Researcher: The target is the cytotoxic translational repressor of a toxin-antitoxin stability system.

Target sequence: MKKVVTTPAVDLALRTLGPDEVRRIHAWFVHLANWDGDPFVRENSHALAEVPGVRVFRTSTDTRIFFTIEGDTITVLDVAKKQSIITTAAH

Starting minibinder: NPNVFDPNLAINIAQEMKRRFGISDADAELVKNLLLAVAEGDTSERARQYRRSVERVLAKAGDEAWDYFKQREFVVKVEAQEARERAARAAQ

Predicted structure:
Amino acid sequence: MKKVVTTPAVDLALRTLGPDEVRRIHAWFVHLANWDGDPFVRENSHALAEVPGVRVFRTSTDTRIFFTIEGDTITVLDVAKKQSIITTAAH
Amino acid sequence: NPNVFDPNLAINIAQEMKRRFGISDADAELVKNLLLAVAEGDTSERARQYRRSVERVLAKAGDEAWDYFKQREFVVKVEAQEARERAARAAQ
Repeated sequence: MKKVVTTPAVDLALRTLGPDEVRRIHAWFVHLANWDGDPFVRENSHALAEVPGVRVFRTSTDTRIFFTIEGDTITVLDVAKKQSIITTAAH
Repeated sequence: NPNVFDPNLAINIAQEMKRRFGISDADAELVKNLLLAVAEGDTSERARQYRRSVERVLAKAGDEAWDYFKQREFVVKVEAQEARERAARAAQ
């Protein structure tokens, strides 16, 4: 299992969401943590060509998770949800 | 100049959305203006109005347009932040 961490910007953005939404997003982080053992995560992630090292995990029709993998650590850079905008620390 | 965000990135994204998803010229202008506001870190009421308008554009254009826009918006954020960091290093 890889360690999943979030940026301060993601932490702040998650505080704007309801508890059920946050729980669902954290459940997807558990899936990401099992990158090596969960083919669903690998099959539903793709590299973002314009930003080296960044991948996008397509969880469902309404949520996308932007992340990097370095060694045993996954860093979540942004979470986009169709009905709300969640931004990265690029401010 | 790599120390300044290139506004052509925002222009090119808006034009590609016209080409791929058929959004109008007016809607593409809103997309461009939102992306420029995102790059500047602009949180004004005007920027919030652009965001609300673009959300309506994306809802009309469909899920593929939404996916494209969110990925390109992320790229804009990264490029703008990297330009700011390079400018800060150059000023040391």

Modeller: All structures and changes in binding here are computed from modelled interfaces, not measured.

Researcher: The first trial swaps F to Y at binder position 74, in helix 4. The phenylalanine lies against the target's L48, V54, F66, L77 and D78. What happens?

Modeller: Predicted affinity is lower, so F74 stays. Tyrosine keeps those neighbours, but the binder's Q71 loses its hydrogen bond to target H46. The added hydroxyl probably suits this largely hydrophobic patch poorly.

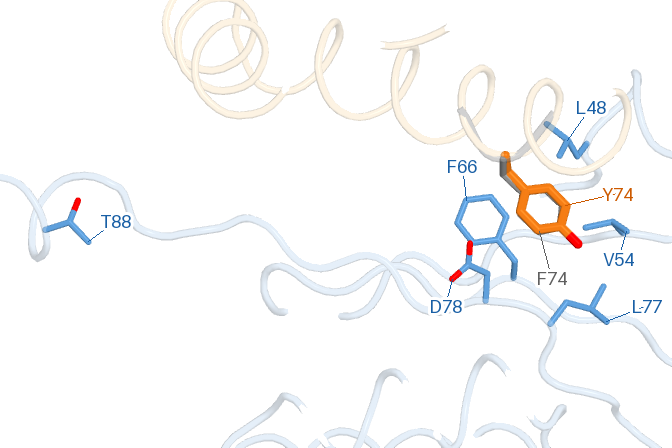
F to Y at position 74, with the old side chain gray, the new one orange, and target residues including L48, F66 and L77 blue. Each close-up shows one of several predicted models, with close polar atoms joined by dashes; the description keeps to bonds found in a majority of the models.

Researcher: D67, also in helix 4, forms salt bridges with the target's R58 and R64. What about D to P?

Modeller: That is predicted to destabilize the complex greatly, and no reliable binding arrangement emerges. Proline removes the charge and disrupts helical hydrogen bonding, and either could be responsible.

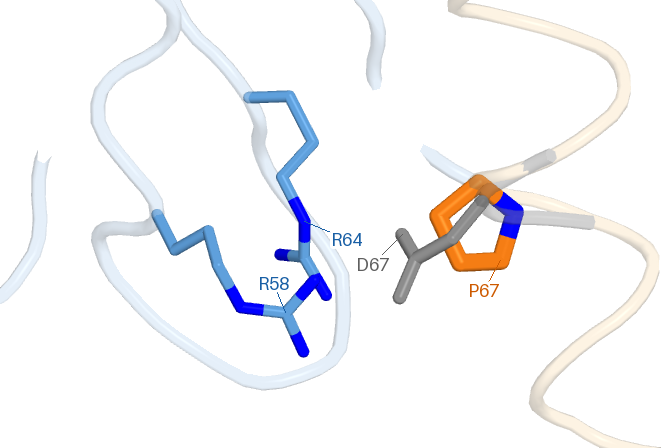
D to P at position 67, overlaid on the parent's pose beside target R58 and R64.

Researcher: And E to S at position 79? This helix 4 glutamate has no consistent contact with the target.

Modeller: It ranks higher and becomes the parent sequence, the design that later swaps build on. Serine makes no lasting contact either, though the binder shifts on the target. The contacts don't explain the gain.

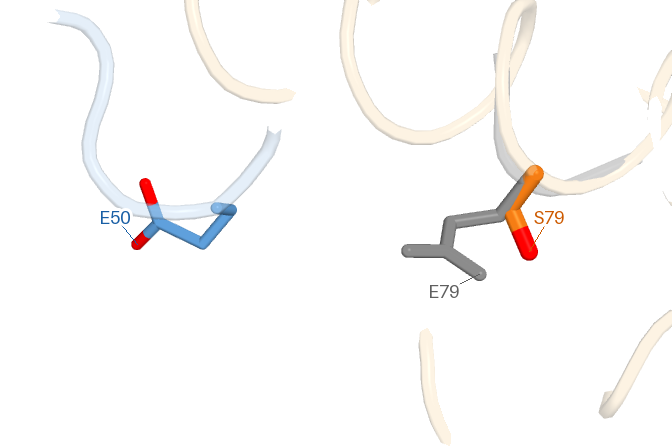
E to S at position 79, shown with target E50.

Researcher: Next is Q to K at position 71. The glutamine hydrogen-bonds to target H46 and rests on target F66.

Modeller: The variant is predicted to bind far more weakly, and its placement is uncertain. Lysine likely brings a positive charge too close to the target's R58.

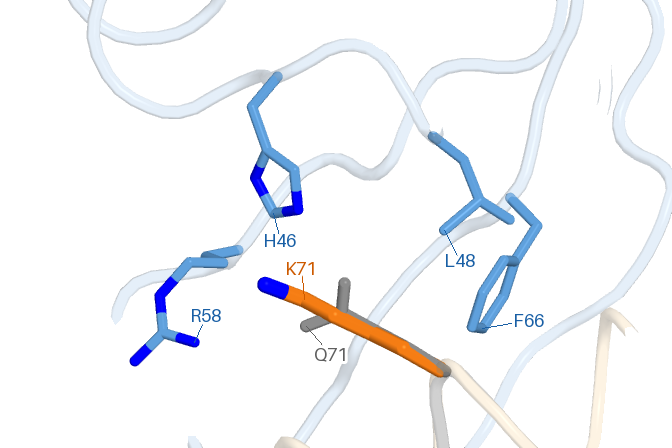
Q to K at position 71, superimposed on the parent's pose near target H46, L48, R58 and F66.

Researcher: This trial combines E to L at position 55, D to N at 67 and V to F at 75. E55, in helix 3, grazes target H91. D67 pairs with the target's arginines, and V75, in helix 4, sits against target L48 and E50.

Modeller: Together they are expected to hurt badly, leaving no dependable model of the complex. Lost charge or crowding by the phenylalanine could contribute, but this trial can't separate the swaps.

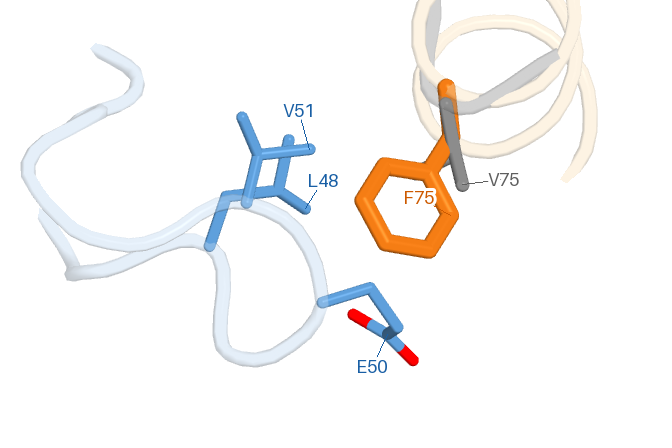
V to F at position 75, overlaid on the parent's pose with target L48, E50 and V51.

Researcher: What if the only swap is E to Q at position 55, where the glutamate brushes target H91?

Modeller: It ranks lower. Glutamine finds no regular partner, while the binder's D63 gains packing against target K82. The negative charge may be useful in this parent, though no salt bridge accounts for it.

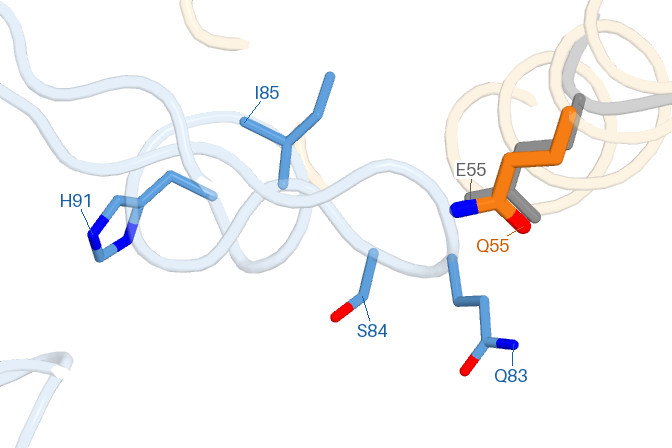
E to Q at position 55, with target Q83, S84, I85 and H91.

Researcher: And E to Y at position 55, replacing that same light contact?

Modeller: Predicted affinity falls sharply, even though tyrosine settles against target Q83. A bulky ring may be a poor fit beside this mostly polar loop.

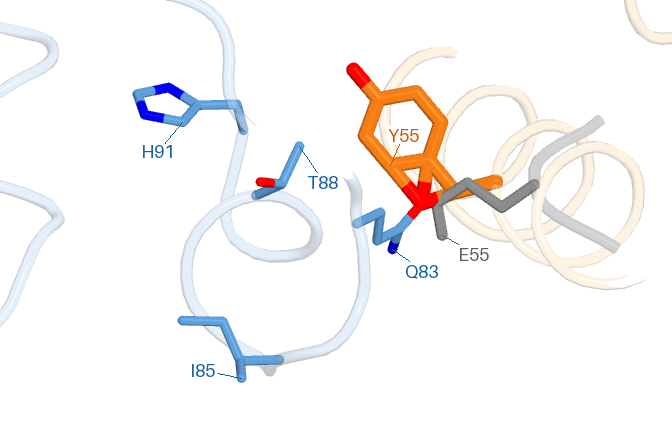
E to Y at position 55, with target Q83, I85, T88 and H91.

Researcher: How does E to L at position 55 fare on its own, again in place of the glutamate near target H91?

Modeller: It is predicted to bind much more weakly, with leucine only skimming target K82. This swap alone could therefore account for the earlier combined loss, leaving the effects of N67 and F75 unknown. The position seems to prefer a polar side chain. The parent still differs from the start only by S79.

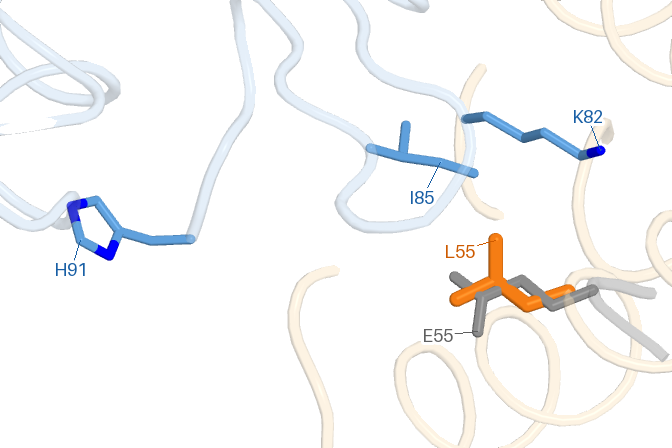
E to L at position 55, with target K82, I85 and H91.

Researcher: Now take S to A at position 53, K to M at 70 and R to M at 72. S53, in helix 3, has no regular target contact. In helix 4, K70 leans on target A80 and R72 forms a salt bridge with target E50.

Modeller: The combination is predicted to stabilize the complex greatly, and all three swaps enter the parent sequence. M70 lies against the target's R64, A80 and K81, M72 packs against E50, and A53 still has no steady partner. The binder repositions, and its W66 leaves target R64 and K81. Methionine at 70 plausibly covers the hydrocarbon stems of those basic residues without lysine's repulsion, and alanine may firm up helix 3, but no single swap can be credited.

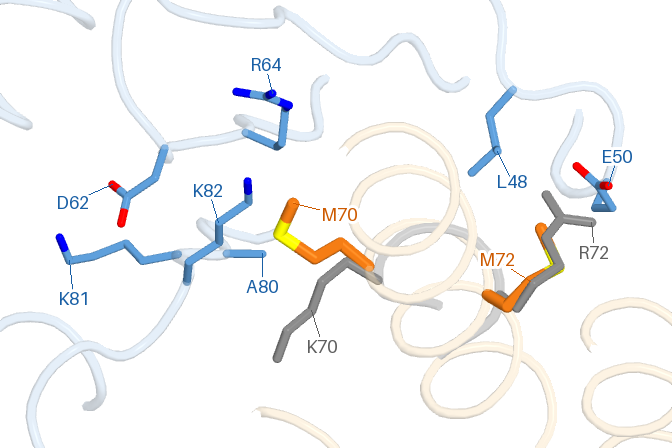
K to M at position 70 and R to M at 72, with target residues including E50, R64, A80 and K81.

Researcher: What about F to M at position 74? The ring now touches the target's L48, V51, V54, F66, L77 and D78.

Modeller: That ranks far lower. Methionine holds on to F66, L77 and D78 but loses L48, V51 and V54. The binder moves, bringing its W66 against target Q83. A slim, flexible chain apparently can't cover the patch as a ring does.

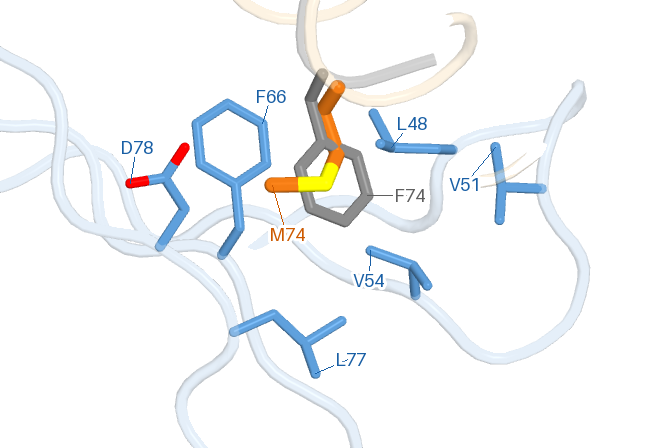
F to M at position 74, with target L48, V51, V54, F66, L77 and D78.

Researcher: The next trial is Q to E at position 71. The glutamine hydrogen-bonds to target H46 and contacts target L48 and F66.

Modeller: This is predicted to bind more tightly, so E71 joins the parent sequence. Glutamate keeps those contacts, reaches target V56 and forms a salt bridge with target R58. The binder's D67 also gains packing against R58 and a salt bridge with target K82. A negative charge probably complements this basic region, consistent with lysine's poor showing.

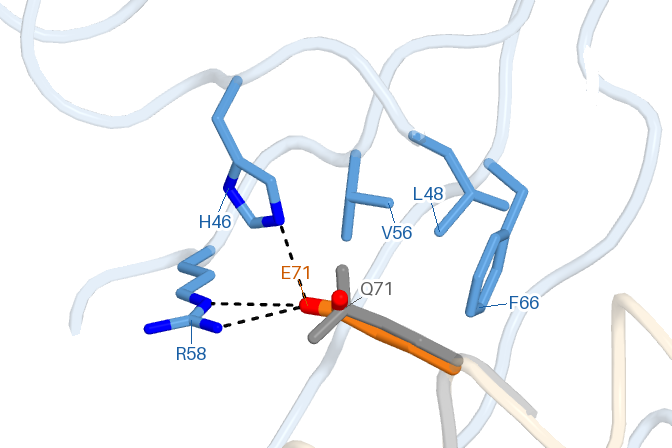
Q to E at position 71, with target H46, L48, V56, R58 and F66.

Researcher: And E to R at position 82, a helix 4 residue without a stable target contact?

Modeller: Predicted affinity is about the same, and the parent keeps E82. Arginine just brushes target V51, and the binder's E55 picks up target Q83. This position is probably too peripheral for its charge to matter much.

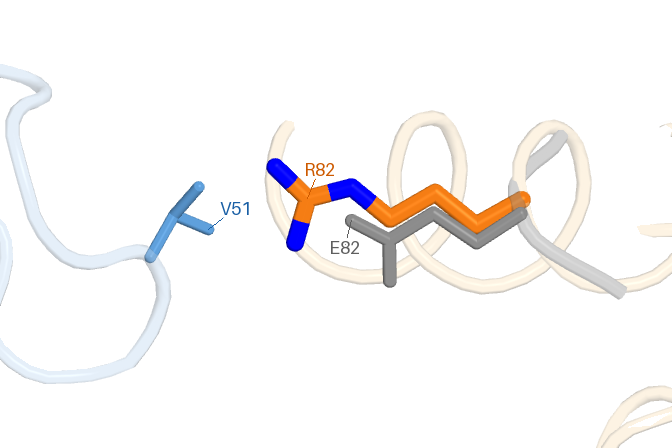
E to R at position 82, with target V51.

Researcher: Consider R to T at position 51, F to A at 69 and E to R at 73. R51, in helix 3, lightly touches target I85. In helix 4, F69 has no consistent target contact and E73 grazes target T88.

Modeller: The set is expected to hurt and isn't kept. T51 still skims I85, A69 gains no partner, and R73 rests against I85. The binder's D67 loses its salt bridge with target K82. That loss may contribute, as might weaker packing within the binder without F69, but the swaps can't be disentangled.

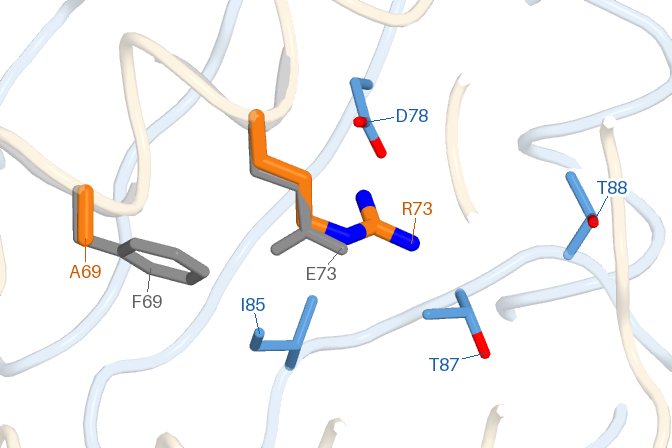
E to R at position 73 and F to A at 69, with target D78, I85, T87 and T88.

Researcher: What does F to W at position 74 do? The phenylalanine sits on the target's L48, V54, F66, L77 and D78.

Modeller: It is predicted to destabilize the complex. Tryptophan retains those contacts and adds a hydrogen bond to D78, but its neighbours suffer. The binder's V75 leaves target L48, its V78 leaves target V51, and its K77 loses a salt bridge with target D78. The larger ring may prop that end of helix 4 away from the target.

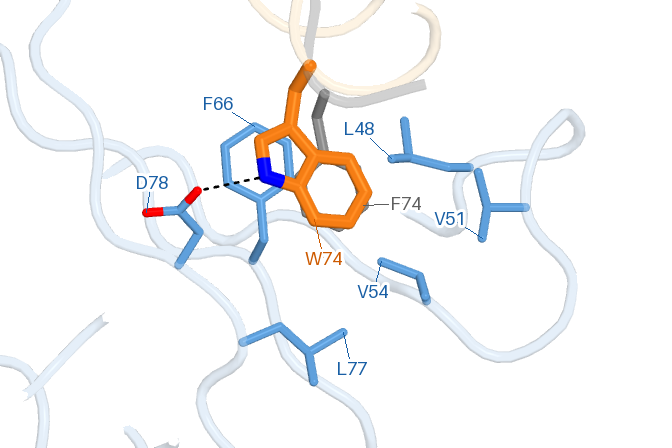
F to W at position 74, with target L48, V51, V54, F66, L77 and D78.

Researcher: How about E to Q at position 55 in the current parent, where the glutamate lies against target S84?

Modeller: This time the ranking hardly changes, and E55 stays. Glutamine contacts target Q83 instead. The charge seems dispensable here, so the earlier penalty probably depended on the surrounding sequence and pose.

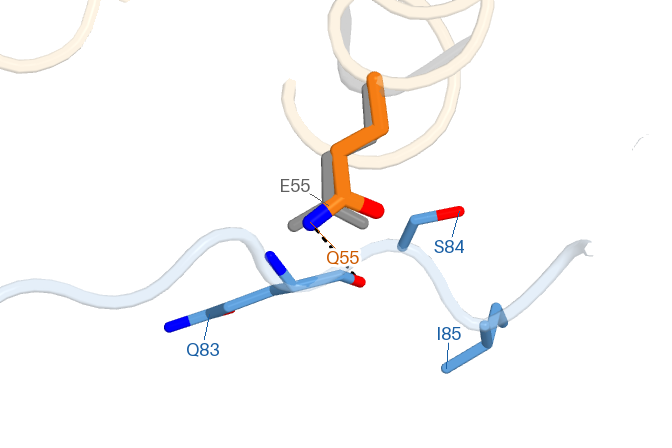
E to Q at position 55, with target Q83, S84 and I85.

Researcher: Next comes E to D at position 71. The glutamate hydrogen-bonds to target H46, pairs with R58, and touches L48, V56 and F66.

Modeller: It is predicted to bind about as tightly, and the parent retains E71. The shorter aspartate keeps H46 and L48 but loses V56, F66 and the salt bridge. Negative charge and the hydrogen bond may matter more than direct pairing with R58.

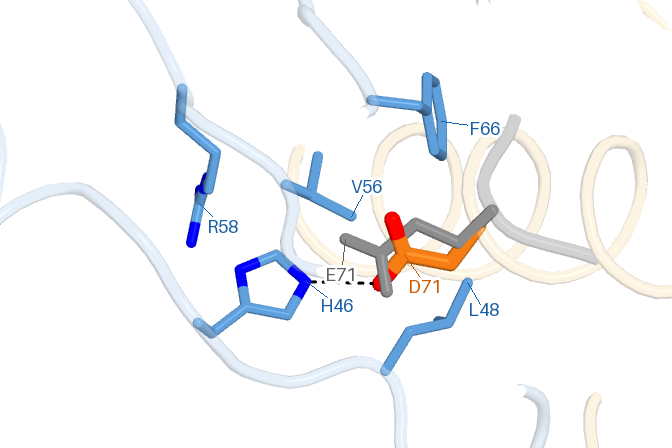
E to D at position 71, with target H46, L48, V56, R58 and F66.

Researcher: And F to Q at position 74, replacing the ring that covers the target's L48, V54, F66, L77 and D78?

Modeller: Predicted affinity is far lower. Glutamine reaches only L48 and F66, and the binder's E71 loses contact with F66. A smaller, polar side chain likely leaves the hydrophobic patch poorly covered.

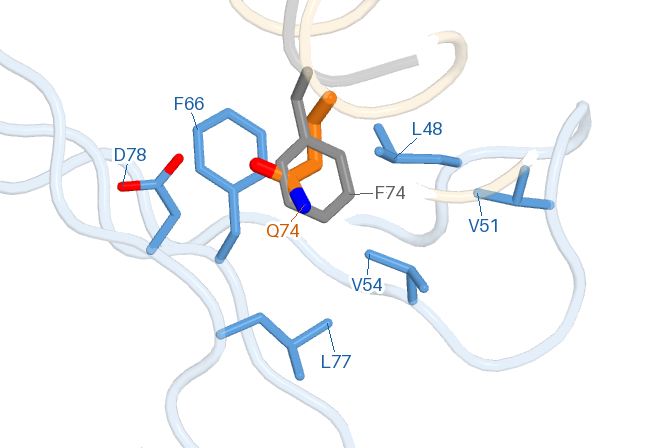
F to Q at position 74, with target L48, V51, V54, F66, L77 and D78.

Researcher: What about E to F at position 73, where the glutamate makes glancing contact with target T88?

Modeller: It ranks lower and isn't carried forward. Phenylalanine nestles against target I85 and T87, and the binder's V54 and E55 also reach I85. These added contacts don't explain the drop.

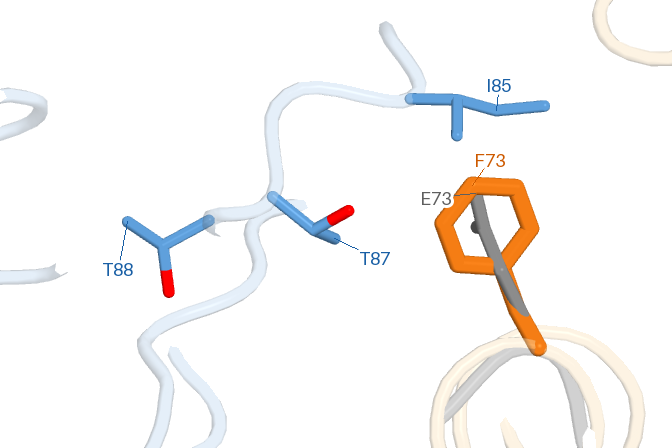
E to F at position 73, with target I85, T87 and T88.

Researcher: Which design is best overall?

Modeller: The one carrying A53, M70, E71, M72 and S79. It is predicted to bind far more tightly than the start, with a confidently modelled interface.

Final sequence: NPNVFDPNLAINIAQEMKRRFGISDADAELVKNLLLAVAEGDTSERARQYRRAVERVLAKAGDEAWDYFMEMEFVVKVSAQEARERAARAAQ

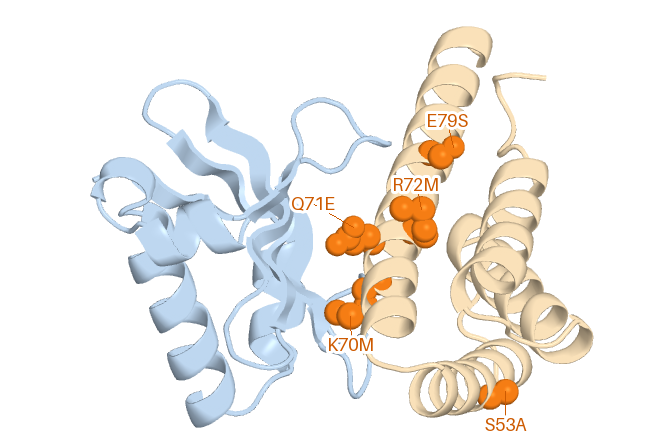
The final complex, with the target pale blue, the binder pale orange and the side chains that differ from the start as orange spheres.

Researcher: What does this target want from a binder?

Modeller: The predictions favor helix 4 lying across the target's strands, with phenylalanine at binder position 74 on the patch around target L48, V54, F66 and L77. Larger rings do worse, and methionine or glutamine much worse. The binder's V75 and V78 extend this hydrophobic contact to target V51, while its K77 pairs with target D78.

They also favor acidic residues facing the target's basic ones. Binder position 71 suits glutamate or aspartate near target H46 and R58. The binder's D67 pairs with target R64 and K82, and its D63 and W66 also meet K82. Methionines at 70 and 72 pack against target side chains, though their support comes only from a combined trial that included A53.

The modelled results argue against lysine at 71, proline at 67, and leucine or tyrosine at 55, which is best kept as glutamate or, in the final design, glutamine. Phenylalanine at 73 is also disfavored, despite its extra contacts with the target's loop around I85.